The starting design is a nanobody set against the catalytic subunit of molybdopterin synthase from Gammaproteobacteria.

Target sequence: MISIQQADFDVAAEYAALRDADPGAGAIATFSGLVRDSGDLSGVTGLFLEHYPGMTEQVIQGLIDEASSRWDVRRVRVIHRVGALALCDQIVFVGVSSAHRGDAFAACQFIMDALKTSAPFWKKEQTEEGEHWVEQKASDVERTDAWS

Starting nanobody: QVQLVESGGGLVQAGGSLRLSCAASGFTSSISIMAWFRRAPGKEREFVAAISLKFGFTYYADSVKGRFTISRDHAKNTVSLQMNSLRPEDTAVYYCAARRLPPDEDDFFNDSQYWGQGTRVTVSA

Computed backbone of the complex, before any changes:
Amino acid sequence: MISIQQADFDVAAEYAALRDADPGAGAIATFSGLVRDSGDLSGVTGLFLEHYPGMTEQVIQGLIDEASSRWDVRRVRVIHRVGALALCDQIVFVGVSSAHRGDAFAACQFIMDALKTSAPFWKKEQTEEGEHWVEQKASDVERTDAWS
Amino acid sequence: QVQLVESGGGLVQAGGSLRLSCAASGFTSSISIMAWFRRAPGKEREFVAAISLKFGFTYYADSVKGRFTISRDHAKNTVSLQMNSLRPEDTAVYYCAARRLPPDEDDFFNDSQYWGQGTRVTVSA
Repeated sequence: MISIQQADFDVAAEYAALRDADPGAGAIATFSGLVRDSGDLSGVTGLFLEHYPGMTEQVIQGLIDEASSRWDVRRVRVIHRVGALALCDQIVFVGVSSAHRGDAFAACQFIMDALKTSAPFWKKEQTEEGEHWVEQKASDVERTDAWS
Repeated sequence: QVQLVESGGGLVQAGGSLRLSCAASGFTSSISIMAWFRRAPGKEREFVAAISLKFGFTYYADSVKGRFTISRDHAKNTVSLQMNSLRPEDTAVYYCAARRLPPDEDDFFNDSQYWGQGTRVTVSA
């Protein structure tokens, strides 16, 4: 199951959908991504995520199919929010059930990592002045210099 | 630090074509997605096209589907935007953008976003 949505979601309901009526599942692995205050952005009151629909759900389904070919995957639920998000809001849920904990962890991590690198969500910061595209961080410059 | 340099902008007549190029330099090994945005006068930057560098997936705004093609150089972190059947409403400053994954940070949306300075495209009637 894949959903890209503005509305929040209930993690307990998502967990139940992974667990219920499946006697062959021995493990569930989940990941929740949250909006946190990183301290890098002054005046930030929240986050706005834009996505440009088209093939995003098909790409995510392809990633789930790849994970299922590599590991013993029983059920997968992926929810990703878009639009206005506040600090501490949940952004993304990835849940995987498997007979074995190793497969559950590996598939969940693969889907999460691939989603992060492949999905075209772009960040705007919400401020008193409105929404602004996130710009280059000063901390990235400092880390670069440390390796010279 | 990732630096993005756009090229290929100019003046073109409606129905014509241009090819934009964006070269990425600096710590480019962790760039995950490159994209093109544009800003028409008096408007906010808007999405045009994106490409996932690892998997090669492409994404397009509805207004440019079938007319624009984003592609990458297999050997380098360079992307191009082939713009065909140009219209006066495509007149904008076009910005290259990139997302870079932090090397030791695992937060889901903590990746850095980088922007080029832009290249001007003017489409005359």

Residues are numbered sequentially along each chain, not by an antibody scheme. The binder sits over the target stretch from Lys116 to Lys123, where a helix runs through a loop into a strand. Its CDR1 and CDR2 loops cover the end of the helix, CDR3 grips the exposed backbone and neighboring side chains, and the framework leans against target Tyr52, Trp122 and Trp133. Every structure and outcome described here is computed, and none has been measured.

What does Ala35Met/Phe108Tyr do to this design? The predicted effect is positive. In CDR1, methionine keeps alanine's contact with target Trp122 and also reaches Pro120. In CDR3, tyrosine stays against target Phe31, Val92, Met112 and Lys116, leaves Leu115, adds Gly33 and Ile91, and hydrogen-bonds to His80. Fuller packing and the new bond may both contribute, but the pose shifts and neither mutation is tested alone. Both are carried forward.

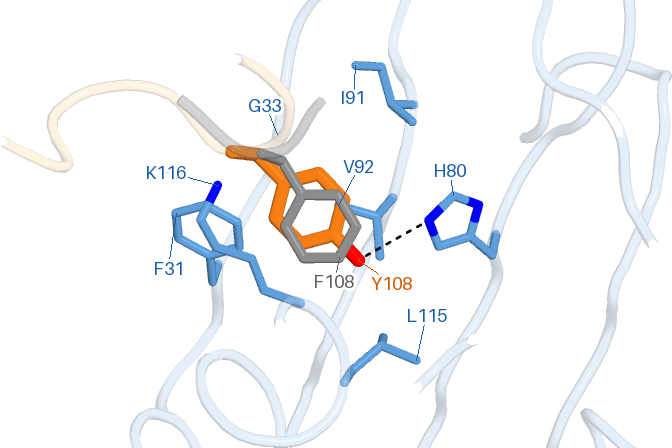
Phe108Tyr, with the old side chain in gray, the new one in orange, and target residues including Phe31, His80 and Val92 in blue. Here and below, any dashes link polar atoms that lie close in one sampled model; a bond that most other predictions lack is treated as absent in the text.

How does Tyr59Ile fare in CDR2? It scores below the best design so far and is dropped. Tyrosine lies against target Met55, Val59 and Pro120 and hydrogen-bonds to the backbone of Ser118. Isoleucine retains only Met55 and Val59, which suggests that this site rewards the ring's reach and its hydroxyl as well as hydrophobicity.

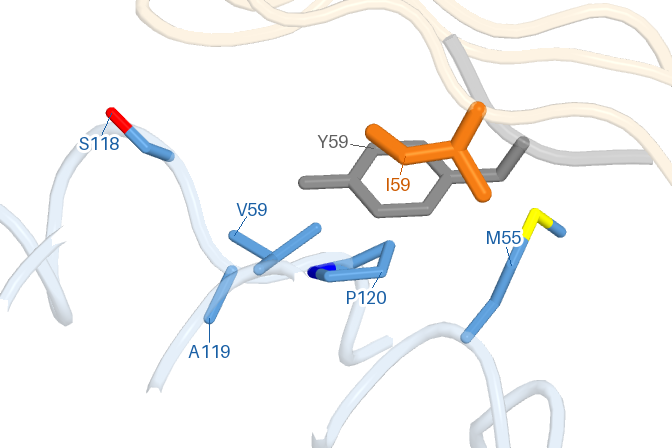
Tyr59Ile beside target Met55, Val59, Ser118 and Pro120.

What about Ser52Asn/Phe55Val in the same loop? This mutant is expected to hurt badly. Asparagine preserves serine's hydrogen bond to target Ser118 but not its close packing, while valine gives up phenylalanine's contact with target Ala114 and finds no stable partner. The pose shifts, and CDR2 appears to fit the helix less snugly.

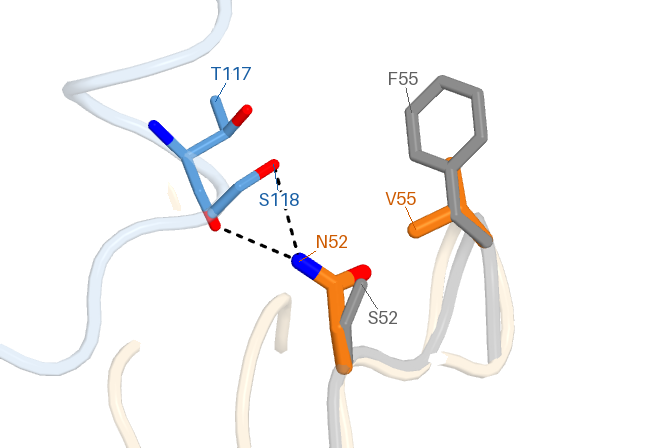
Ser52Asn/Phe55Val near target Thr117 and Ser118, with the old binder laid onto the new pose.

What follows from Ile33Phe/Asp106Glu? The predicted effect is negative. Phenylalanine keeps isoleucine's contacts with target Ser118 and Pro120 and adds Ala119, while glutamate loses aspartate's faint contact with target Arg36. The binder moves, gaining hydrogen bonds elsewhere but losing some packing at its own Met35 and Tyr108. The contacts alone do not clearly explain the decline.

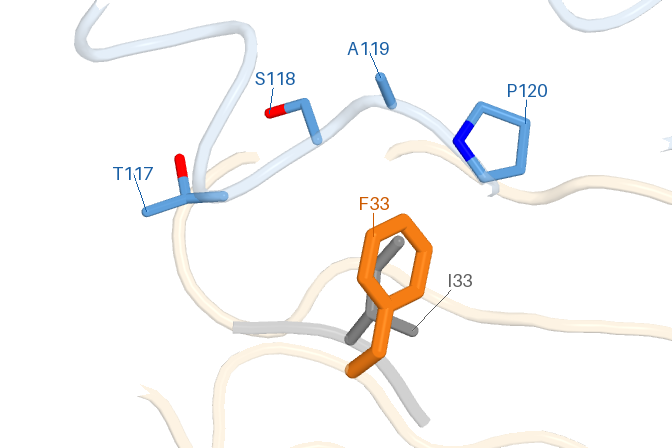
Ile33Phe against target Thr117, Ser118, Ala119 and Pro120.

How does the design respond to Gln113Asn in CDR3? It scores far below the best design so far. Glutamine rests against target Trp122 and Lys123 and hydrogen-bonds to the Lys123 backbone. With asparagine, the binder can no longer be placed reliably. Asparagine offers the same amide on a chain one carbon shorter, so reach probably matters here.

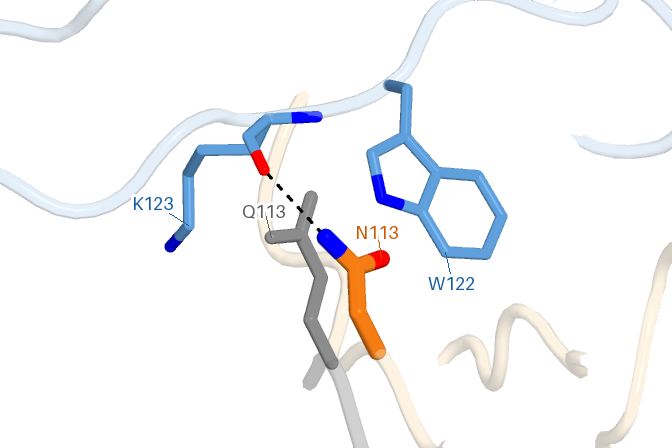
Gln113Asn beside target Trp122 and Lys123.

What happens with Ile33Ala/Glu105Asp/Gln113Val? The predicted effect is strongly negative, and no trustworthy pose emerges. All three side chains become shorter: the one against target Ser118 and Pro120, the one grazing Lys116, and the one bonded to Lys123. Valine cannot make glutamine's side-chain hydrogen bond, but its share of the damage is unknown.

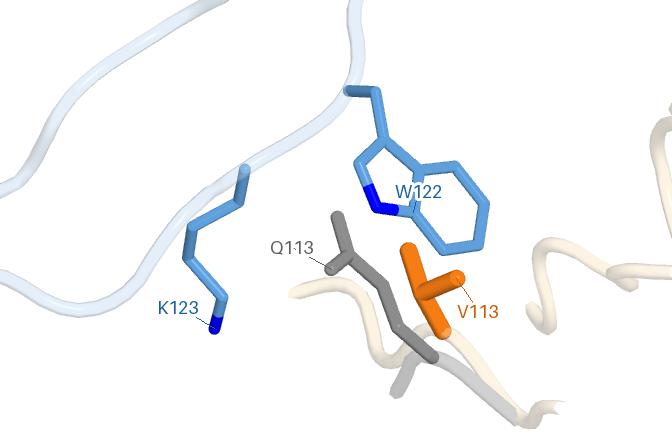
Gln113Val near target Trp122 and Lys123, with the mutant laid onto the earlier design's pose.

Where does Ile33Asn/Phe55Tyr/Gln113Gly land? It scores far below the best design so far, with a placement too uncertain to read. It puts a polar group where isoleucine met target Pro120, adds a hydroxyl to the ring by target Ala114, and removes the side chain that held target Lys123. Any of these could contribute.

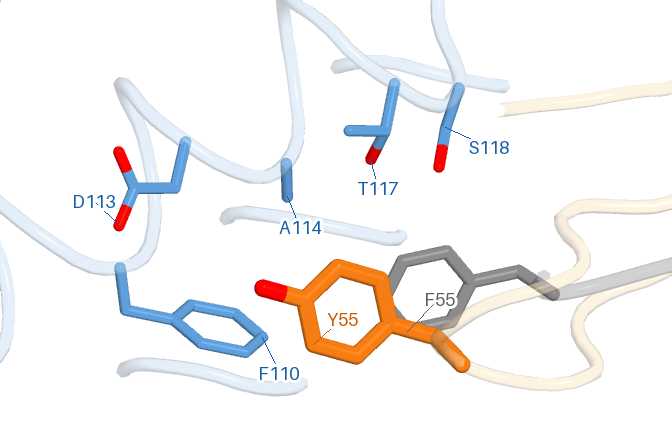
Phe55Tyr near target Phe110, Asp113, Ala114 and Thr117.

What does Arg99His do in CDR3? It is expected to hurt severely. Arginine hydrogen-bonds to the backbone of target Lys116, Ala119 and Phe121 while lying against Trp122. Histidine keeps only the Trp122 contact, and the pose shifts. Backbone carbonyls at a helix end suit arginine's long, branched set of hydrogen-bond donors, which a compact ring probably cannot replace.

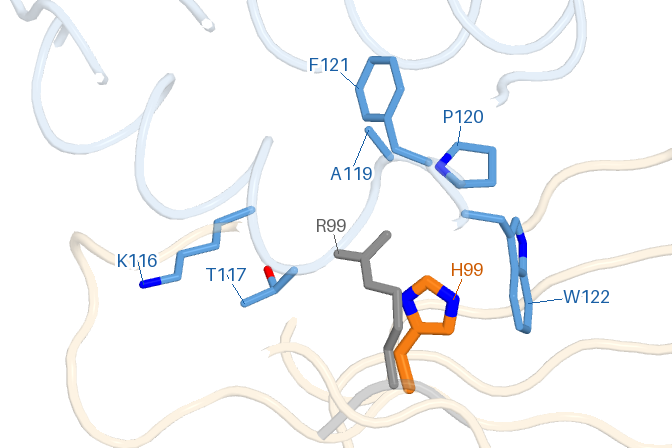
Arg99His beside target Lys116, Ala119, Phe121 and Trp122.

How does Ala98Glu/Leu101Phe/Asp107Tyr compare? It scores about level with the best design so far and is not adopted. Glutamate loses alanine's marginal contact with target Trp122, and phenylalanine keeps target Lys116 but not Thr117. Position 107 trades a salt bridge with target Arg36 and a backbone bond to Lys116 for a hydrogen bond to His80 and packing that includes Val92 and Leu115. Gains and losses may cancel in the shifted pose.

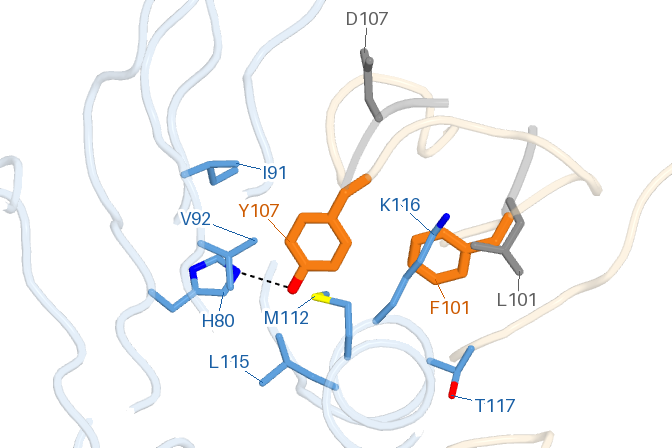
Leu101Phe/Asp107Tyr near target His80, Val92, Leu115 and Lys116, with the old binder laid onto the new pose.

What comes of Ile33Asn/Tyr108Phe/Asn110Gly? The predicted effect is strongly negative, leaving no dependable model of the complex. The hydroxyl by target His80 is gone, position 33 turns polar, and flexible glycine replaces a residue that only brushed target Lys116. The starting design formed an interface with Phe108, so that reversal alone seems an unlikely explanation.

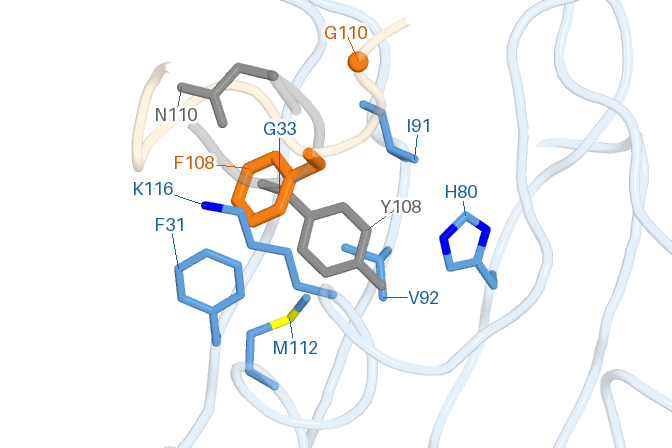
Tyr108Phe/Asn110Gly with target Phe31, His80, Val92 and Lys116.

And Ile33Leu/Met35Ile/Arg99Asn? This mutant scores below the best design so far. Leucine preserves the contacts with target Ser118 and Pro120, and isoleucine at 35 keeps target Trp122 while exchanging Pro120 for Met55. Asparagine, like histidine earlier, touches target Trp122 but makes none of arginine's backbone bonds. That loss is a plausible cause, although the other mutations and a shifted pose complicate the reading.

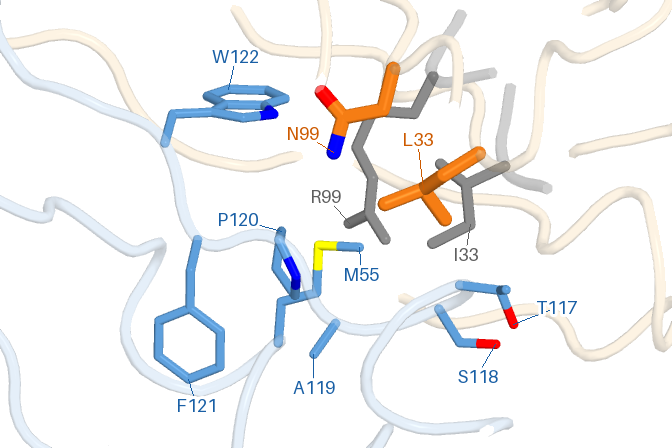
Ile33Leu/Arg99Asn beside target Ser118, Pro120, Phe121 and Trp122.

What is the effect of Tyr59Trp/Phe109Asp? It is expected to hurt greatly. Tryptophan holds only target Met55, losing Val59, Pro120 and the bond to Ser118. Aspartate touches target Ile91 and makes a backbone bond to Lys123, but abandons phenylalanine's contacts with Leu49 and Phe121. An oversized ring and a charge in a hydrophobic patch could each be costly.

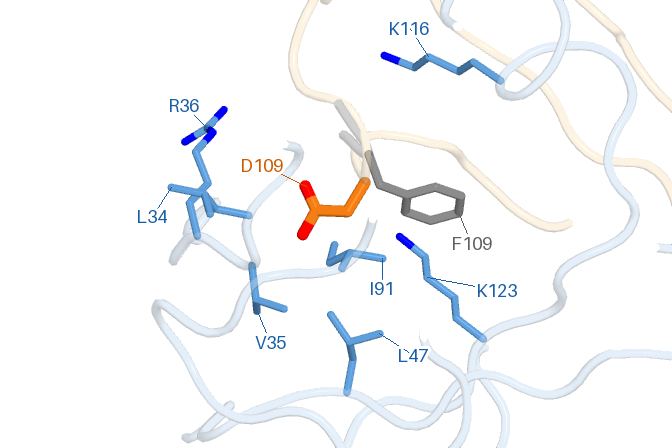
Phe109Asp among target Arg36, Leu47, Ile91 and Lys123.

How does Gln113Glu fare? It scores above the best design so far and is kept, joining Met35 and Tyr108. Glutamate retains glutamine's contacts with target Trp122 and Lys123, including the backbone hydrogen bond. The pose shifts: binder Arg39 forms a salt bridge with target Glu125, and binder Arg45 leaves target Glu50 to bond with the Lys123 backbone. Unlike asparagine, valine or glycine, glutamate preserves the original length, and its charge may suit the nearby lysine.

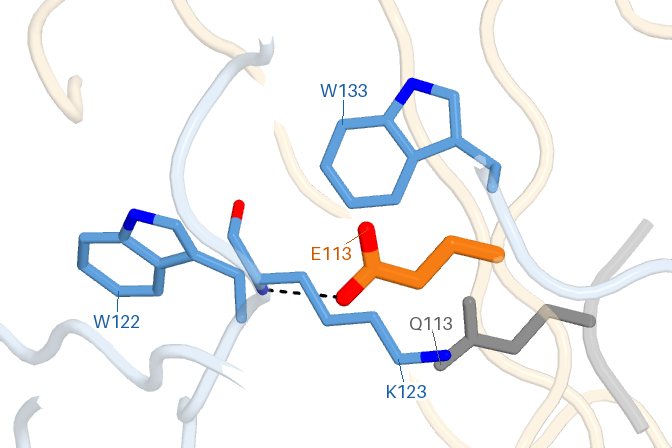
Gln113Glu with target Trp122, Lys123 and Trp133.

What does Phe55Arg do in CDR2? It is expected to help, and is carried forward. Phenylalanine lay against target Phe110 and Ala114, whereas arginine forms a salt bridge with target Glu66 as the pose adjusts. Pairing charges apparently repays the lost packing, an option unavailable to the valine and tyrosine in earlier mutants.

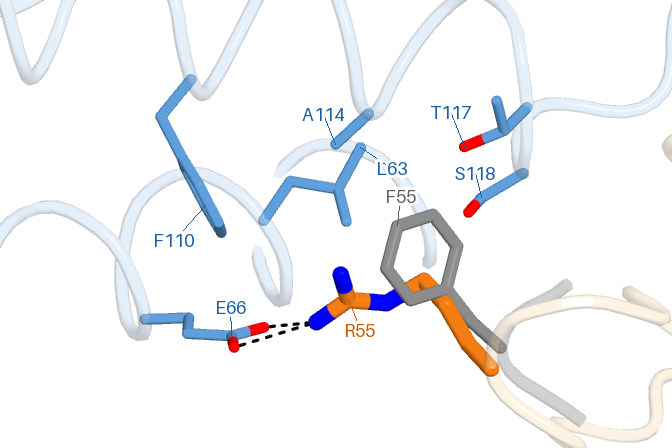
Phe55Arg near target Leu63, Glu66, Phe110 and Ala114.

What happens with Ser32Val/Ser52Ala/Leu53Phe? The predicted effect is positive, and all three mutations are kept. Valine and alanine touch target Thr117 and Ser118 respectively, as the serines did, and position 53 has no lasting partner before or after. Less polar side chains may sit more comfortably on the helix, and some CDR3 backbone bonds rearrange, but the contacts single out no cause.

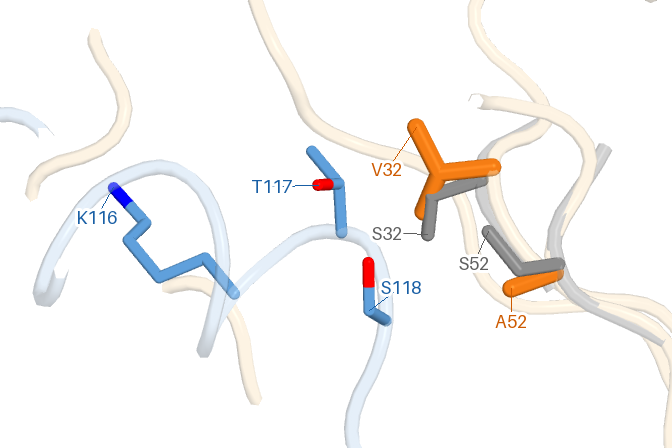
Ser32Val/Ser52Ala beside target Lys116, Thr117 and Ser118.

Where does Val32Gln/Tyr59Val/Tyr108Trp land? It scores below the best design so far. Glutamine still meets target Thr117. Binder Tyr108 by now rests only against target Lys116, and tryptophan adds Ile91, Val92, Met112, Leu115 and a hydrogen bond to His80. Valine at 59, however, hardly reaches tyrosine's former partners and loses the bond to target Ser118. That loss may outweigh the added packing, consistent with Tyr59Ile.

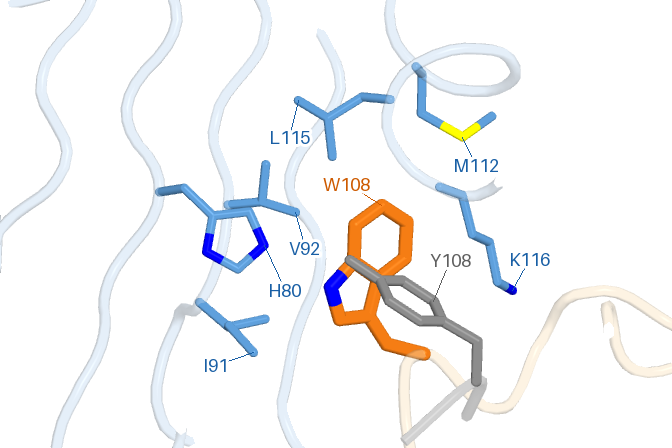
Tyr108Trp among target His80, Ile91, Val92, Met112, Leu115 and Lys116.

The best design overall carries Ser32Val/Ala35Met/Ser52Ala/Leu53Phe/Phe55Arg/Phe108Tyr/Gln113Glu. It scores far above the starting design, and its interface is predicted with confidence.

Final nanobody: QVQLVESGGGLVQAGGSLRLSCAASGFTSSIVIMMWFRRAPGKEREFVAAIAFKRGFTYYADSVKGRFTISRDHAKNTVSLQMNSLRPEDTAVYYCAARRLPPDEDDYFNDSEYWGQGTRVTVSA

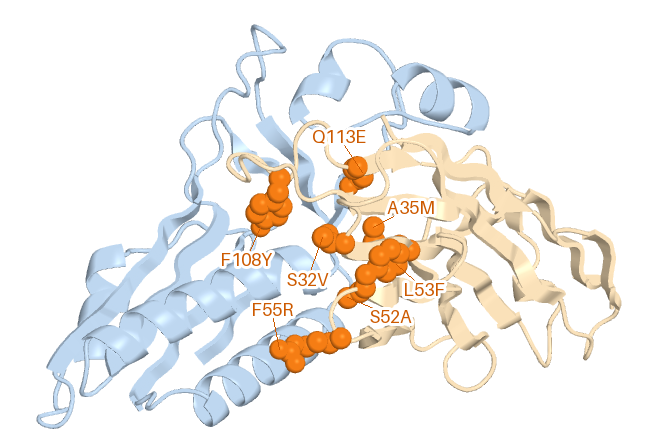
The whole final complex, with the target in pale blue, the binder in pale orange, and side chains that differ from the start as orange spheres.

The predictions favor a binder that hydrogen-bonds to the target's backbone from Lys116 to Lys123 using side chains of sufficient reach. The clearest preferences on the binder are arginine at 99 for the helix end and following turn, tyrosine at 59 for target Ser118 and the nearby hydrophobic surface, and glutamate at 113 for target Trp122 and Lys123. Arginine at 55 is also favored, pairing with target Glu66 despite the like charge of target Arg70 close by.

Other preferences rest on combined mutations and are less certain. They include modest nonpolar side chains at binder positions 32, 33 and 52 against target Thr117 and Ser118, and phenylalanine at 109 against target Leu47, Leu49, Ile91 and Phe121. Binder Met35 and Tyr108 are favored as a pair, though most of their early contacts are absent from the final pose. The predictions argue against shortening binder residues 99 or 113, replacing Tyr59 with a side chain that loses its hydrogen bond, and, more tentatively, making 33 polar or 109 charged. Added packing elsewhere does not appear to make up for losing the key bonds to the target's backbone.